User: The only aromatic side chain at this site is a phenylalanine, set in a helical surface rich in aliphatic residues. It belongs to a methyl-accepting chemotaxis protein from Pseudomonadota, and the binder is an 87-residue minibinder.

Target: MERDVLEANRVSNEASQSMAEIRSSSEQISQIVASIDELSFQTNLLALNAAVEAARAGELGKGFAVVATEVRNLSQRCAREASQIRELINQNMDKIGEGVARVTASGTALKAAAENTGRMKQYVSDIARAANEQSLGVSQVHQAL

Starting binder: SISKAFELYNEFLDELIELIEEALEEVDEDDDDEDDDEDGEEREEIKSVLKTLIKLLKALKENPDDKEILKEIIQQMKKLIEIFKSQ

Computed backbone of the complex, before any changes:
Amino acid sequence: MERDVLEANRVSNEASQSMAEIRSSSEQISQIVASIDELSFQTNLLALNAAVEAARAGELGKGFAVVATEVRNLSQRCAREASQIRELINQNMDKIGEGVARVTASGTALKAAAENTGRMKQYVSDIARAANEQSLGVSQVHQAL
Amino acid sequence: SISKAFELYNEFLDELIELIEEALEEVDEDDDDEDDDEDGEEREEIKSVLKTLIKLLKALKENPDDKEILKEIIQQMKKLIEIFKSQ
């Protein structure tokens, strides 16, 4: 009983640490997505300006206007996909938060169970000691007679 | 979803590099077919900016958190726009 509670508490602590590692990884991915968003936004804005100016630059800019338009389309696609990934990351962070709360509550309950088990062991020990003292007392009374 | 974010990042940068390489080929193709161009100074400046962008984008791909590389990319894009504005 006591050994099973201690093992369950150890497994609970390992689960809590695993969730913290997953949270850290999700935060790193959130930073990568933020970088994609910044690059996509800046590239989209600059590609629009480049396409307009290339179109007005005549012969020098003809091929560039087409490429700049393609860069803009790529940037818009990437921004849309990055927004979808950000939504998933936010949902995962919420789920991780709930998981951490549940594991923390389980750890608290396991600590209380371990303390109750310890008290039970003490009660059993006290009863056993009292029974032994009663047995000795009875034996001593019997011998005096 | 960790794998998905890295895939998007690499795909975006790879596709952007490819488009810039296409633009560089167009500038080189016009230059290589003939002798010296009277406007060759501007073409050489455009080539330099495009080559620098490719290097910076490859470096950003290897160092996704490096904000200084990103700032340099944006500055080079602004320089390219200024060249076209001056036409």

How should I read the results?

Model: The structures, and whether each edit helps or hurts binding, are computed predictions that no measurement has confirmed. Each variant is compared with the reference, the best design so far, which at first is the starting binder.

User: What does F12V do in the binder's first helix?

Model: It is predicted to impair binding. Valine offers less hydrophobic surface than phenylalanine and suits a helix less well, either of which might matter. Neither design has a reliable placement on the target, so no particular contact can be blamed.

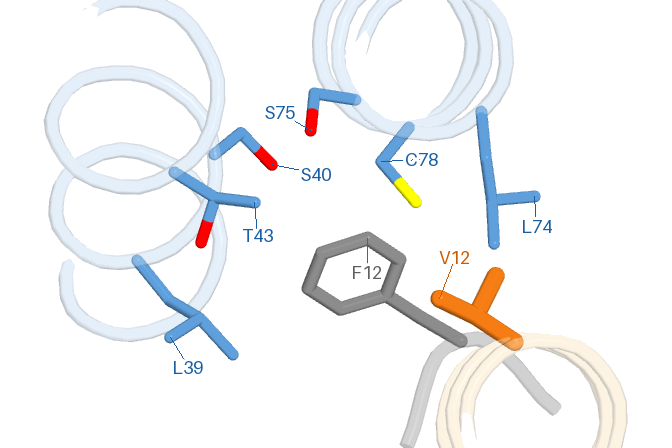
F12V near target Leu39, Thr43 and Leu74, with the old side chain gray, the new one orange and target residues blue. Each close-up shows one of several predicted models, with close polar atoms joined by dashes; the description keeps to bonds found in a majority of the models.

User: And F12L, with M77L in the third helix?

Model: The modelled interaction gets weaker. Both positions stay hydrophobic, and the pose stays uncertain. Losing the binder's Phe12 ring is a possible cause, but M77L could contribute too.

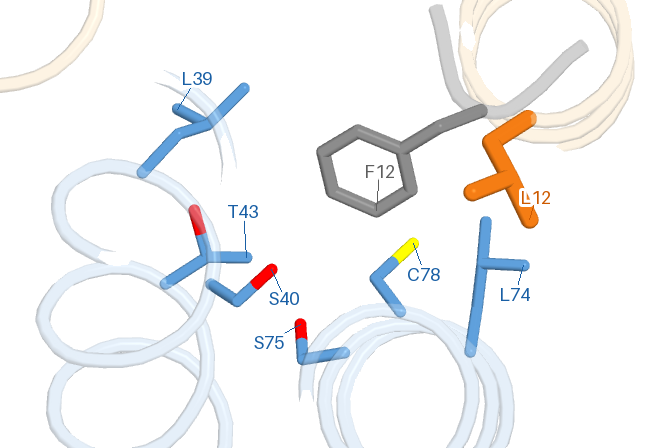
F12L with target Leu39, Thr43, Leu74 and Cys78.

User: What about L19E, in the first helix?

Model: This edit is predicted to diminish binding. A carboxylate is costly to bury where a leucine would be comfortable, though without a settled pose that explanation is tentative.

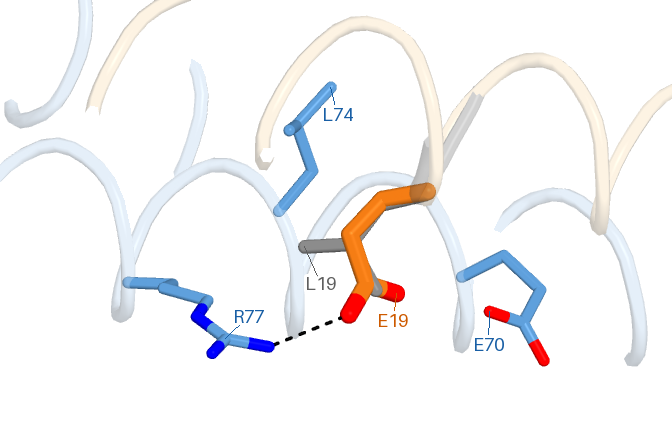
L19E with target Glu70, Leu74 and Arg77, the old binder superimposed on the new pose.

User: Suppose L19M comes with L80M in the third helix?

Model: The pair is predicted to impair binding. Methionine keeps the hydrophobic character but trades leucine's branched shape for a more flexible chain. No dependable contacts show which edit matters.

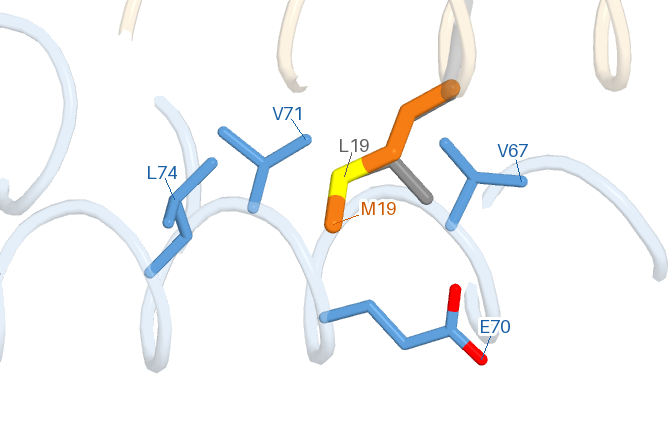
L19M with target Val67, Glu70, Val71 and Leu74.

User: How does L8N fare?

Model: The modelled interaction weakens. The binder's placement is still unresolved, but a small polar amide may be a poor substitute for hydrophobic bulk this early in the first helix.

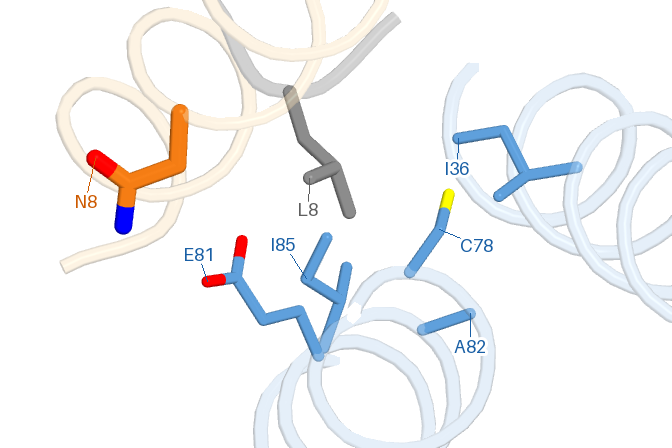
L8N with target Ile36, Cys78, Glu81, Ala82 and Ile85.

User: What about F12T and L16M, a helical turn apart?

Model: Together they are predicted to diminish binding, again with no reliable pose. Three different replacements of binder Phe12 now accompany a loss, which suggests its ring is useful, although only F12V tests that alone.

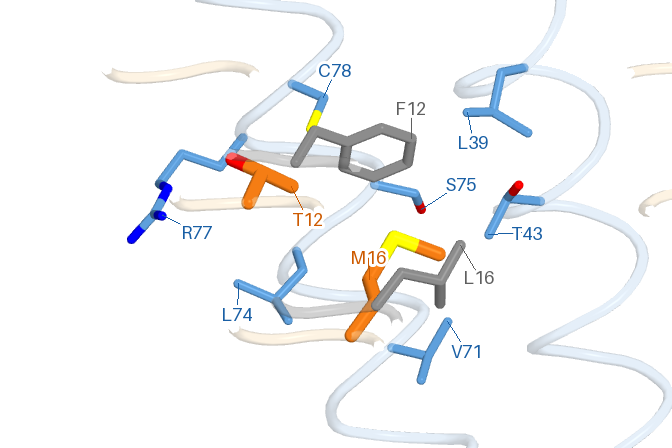
F12T and L16M with target Leu39, Thr43, Val71 and Leu74.

User: And Y9M in the first helix, with L80N in the third?

Model: Predicted binding is essentially unchanged, and the reference stays. The binder gives up an aromatic ring and gains a polar amide, but with the pose undefined, two harmless edits cannot be told from two that cancel.

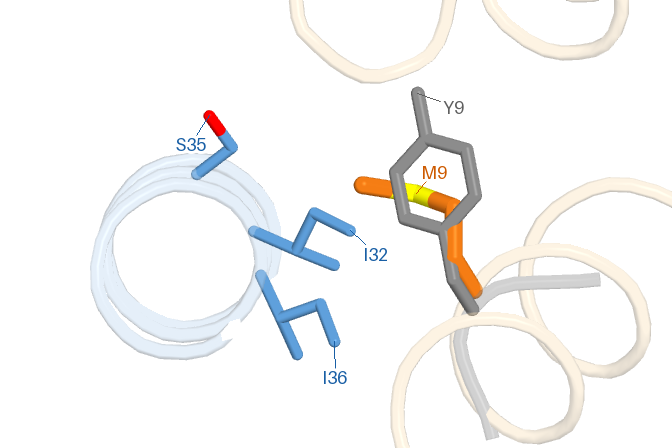
Y9M with target Ile32, Ser35 and Ile36.

User: What does I2V do near the N-terminus?

Model: The modelled interaction stays about the same. Valine is just one carbon smaller and equally branched, and neither design shows trustworthy contacts.

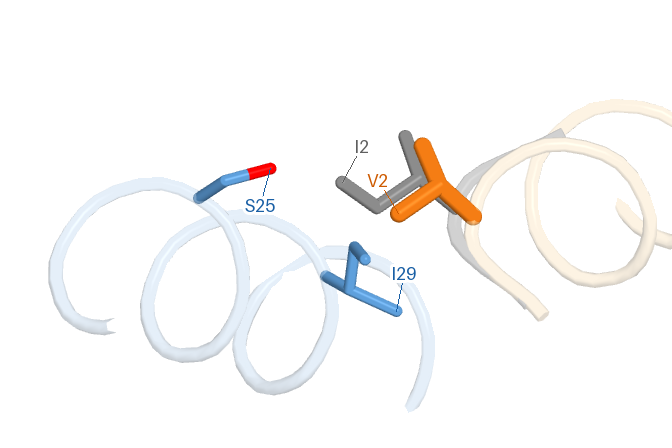
I2V with target Ser25 and Ile29.

User: How about Y9F and E15L, both in the first helix?

Model: They are predicted to impair binding. One removes a hydroxyl and the other a negative charge, so added hydrophobicity is no automatic gain. The uncertain pose leaves the cause open.

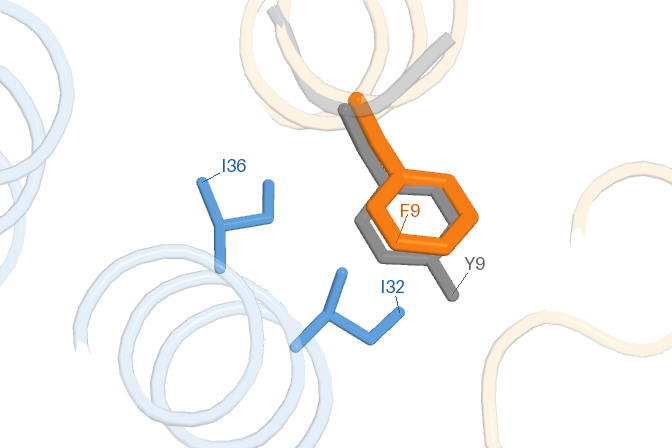
Y9F with target Ile32 and Ile36.

User: And A23S in the first helix, with F84K in the third?

Model: The modelled interaction gets weaker. Both edits make nonpolar positions polar, and trading a ring for a charged lysine is the more drastic. Nothing separates their effects, and no firm pose emerges.

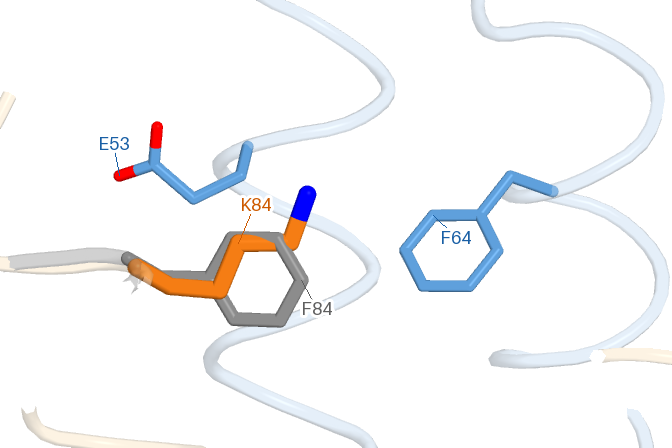
F84K with target Glu53 and Phe64, the old binder overlaid on the new pose.

User: What about E26D, late in the first helix?

Model: It leaves predicted binding about where it is, so it is not kept. The shorter acid grazes target Gly63, whereas the glutamate has no reliable placement, but that touch brings no evident benefit.

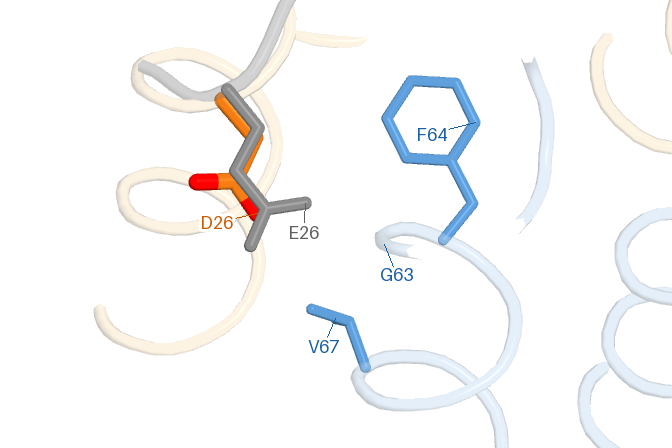
E26D with target Gly63, Phe64 and Val67.

User: And E26H together with L80R?

Model: This variant is predicted to diminish binding. It removes an acid and puts a positive charge in place of a leucine, but offers no dependable contacts to explain the loss.

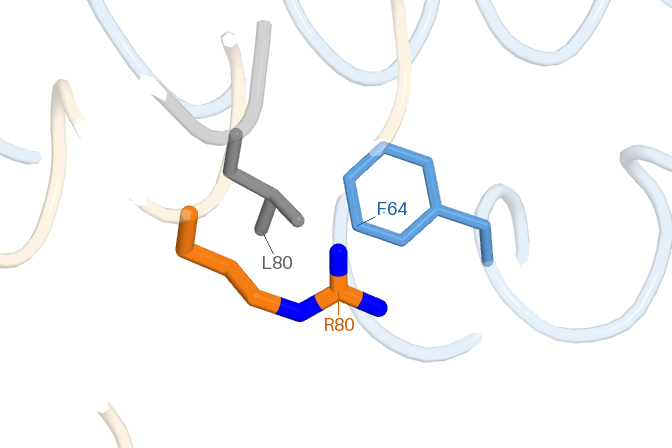
L80R with target Phe64.

User: What does L70R do in the third helix?

Model: It is predicted to improve binding, and the variant becomes the reference. With leucine there is no settled pose, while binder Arg70 forms a salt bridge with target Glu38. A long, positive side chain suits that acid and plausibly helps fix the binder's position.

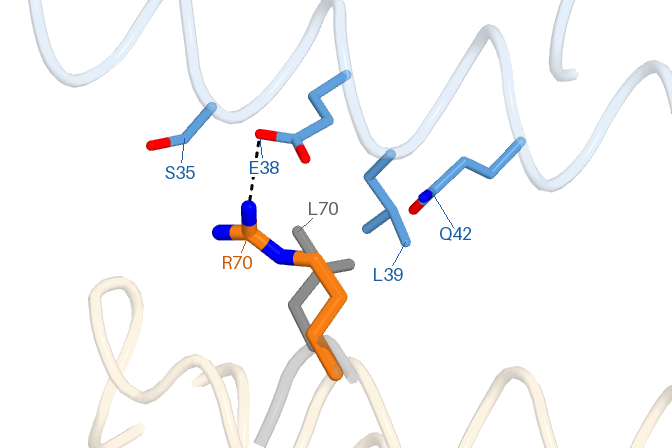
L70R with target Ser35, Glu38, Leu39 and Gln42.

User: And F6K, in the first helix?

Model: The modelled interaction gets stronger, so this edit is carried forward too. Lysine rests against target Ile32 as the phenylalanine does, presumably through its hydrocarbon stem. Binder Ala5 now also meets Ile32, and binder Phe12 reaches target Thr43, suggesting that the helix seats differently without the ring.

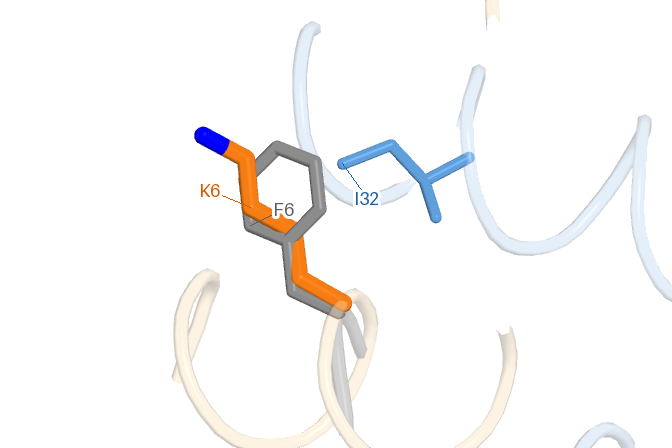
F6K with target Ile32.

User: What about L8W, with P64L in a binder loop?

Model: The pair is predicted to boost binding, and both edits enter the reference. Binder Leu8 lies against target Ile36, Cys78, Glu81 and Ala82. Tryptophan keeps those partners, extends to Val33 and Ile85, and hydrogen-bonds to Glu81. A broad ring with an NH donor suits such a hydrophobic patch bordered by an acid.

In the loop, binder Leu64 brushes target Ser35, where proline has no lasting contact. Binder Tyr9 gains contact and a hydrogen bond with Ser35, and binder Phe12 shifts from target Thr43 toward Ile36. The tryptophan looks influential, but neither edit is tested alone.

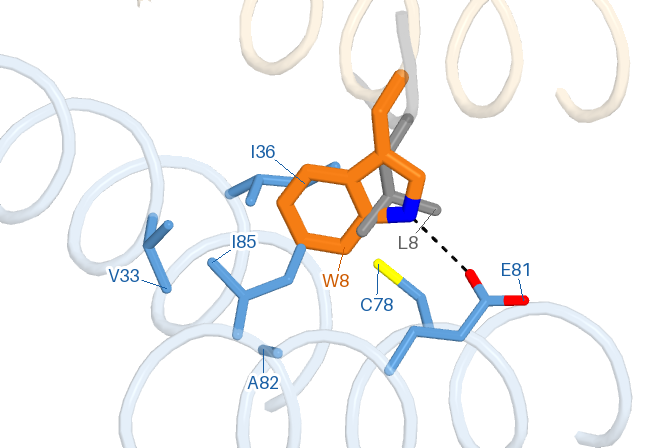
L8W with target Val33, Ile36, Cys78, Glu81, Ala82 and Ile85.

User: How do S1F at the N-terminus and E42R in the second helix fare?

Model: They are predicted to impair binding. Binder Phe1 leans on target Ile29, which serine only skims. Binder Arg42 lightly touches target Ala57 as well as Leu60, which glutamate also grazes. Meanwhile binder Gln87 loses its hold on Leu60. That loss may outweigh the new contacts, but it cannot be assigned to either edit.

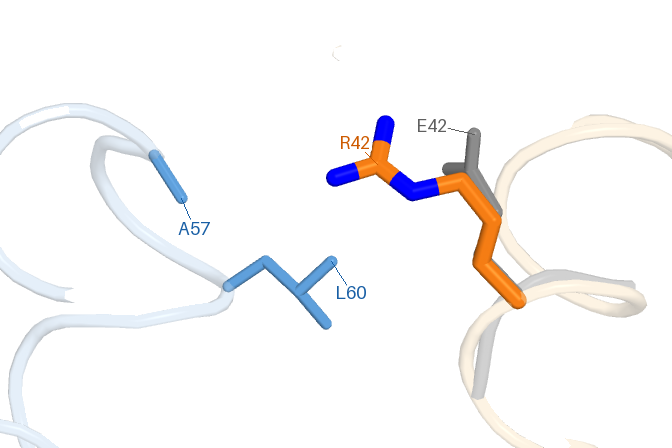
E42R with target Ala57 and Leu60.

User: And Y9G with A23G, both in the first helix?

Model: These are predicted to improve binding, and the variant becomes the reference. Binder Tyr9 hydrogen-bonds to target Ser35 and lies against it and Ile36, while glycine only grazes Ile36. Binder Gly23 likewise keeps just a faint touch on target Phe64 and Val67, where alanine sits snugly.

Elsewhere, binder Leu64 gains contact with target Ile32, and binder Arg70 trades its salt bridge for packing against target Glu38. Binder Asp30 also nears the like-charged target Glu59. These contacts do not readily explain a gain, especially as glycine tends to destabilize helices. Removing bulk may let the surfaces settle together.

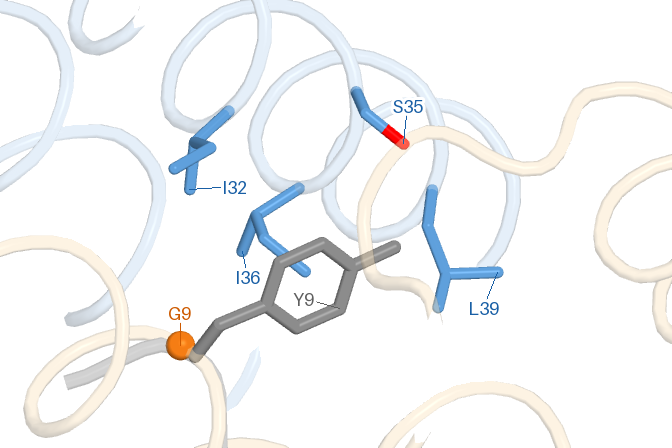
Y9G with target Ile32, Ser35, Ile36 and Leu39.

User: What about I2V on this reference, with D14S in the same helix?

Model: The modelled interaction barely changes, so neither edit is kept. Binder Val2 still meets target Ser25 and Gln28 but loses isoleucine's reach to Ile29, and binder Leu64 slips off target Ile32. Binder position 14 has no steady target contact with either side chain.

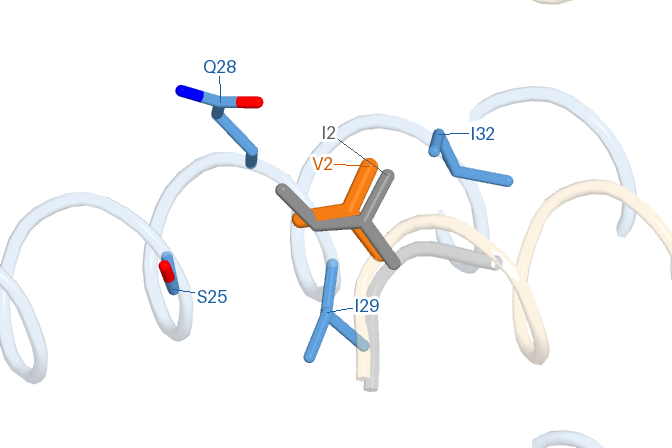
I2V with target Ser25, Gln28, Ile29 and Ile32.

User: Which design is best overall?

Model: The one carrying F6K, L8W, Y9G, A23G, P64L and L70R. It is predicted to bind far better than the starting binder, with a confidently modelled interface.

Final binder: SISKAKEWGNEFLDELIELIEEGLEEVDEDDDDEDDDEDGEEREEIKSVLKTLIKLLKALKENLDDKEIRKEIIQQMKKLIEIFKSQ

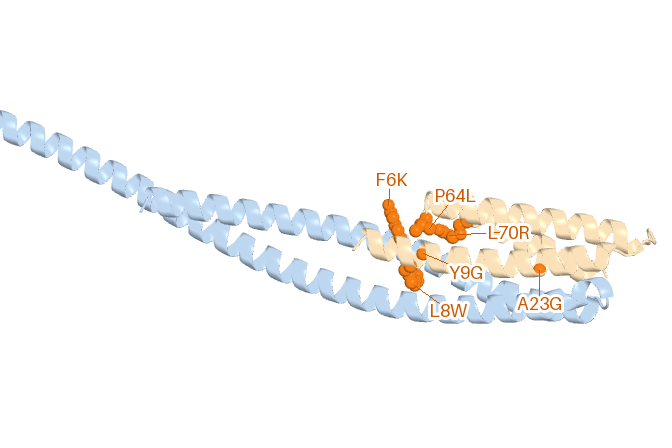
The whole final complex, with the target pale blue, the binder pale orange and side chains that differ from the start as orange spheres.

User: So what does this target want from a binder?

Model: The predictions favor a long hydrophobic face with a few well-placed polar groups. On the binder's first helix, Trp8 covers the patch around target Ile36 and Cys78 and hydrogen-bonds to Glu81. Binder Phe12 spans target Ile36, Leu39 and Leu74, while binder Leu16 and Leu19 cover target Val71 and Leu74. Binder Glu15 pairs with target Arg77.

On the third helix, binder Arg70 is favored over leucine, ending up hydrogen-bonded to target Ser35 and lying along Glu38 and Leu39. Binder Ile74, Met77 and Ile81 gather around target Leu46. The target's Phe64 is met by binder Leu50, Leu80 and Phe84, the last also reaching target Ala57 and Leu60.

The predictions also favor lysine over phenylalanine at binder position 6, glycines at 9 and 23 as a pair, and leucine at 64 alongside Trp8. They disfavor shrinking binder Phe12, a small polar residue at 8 and an acid at 19, which faces target Glu70. Those three warnings come from variants with uncertain poses, but they fit the final interface.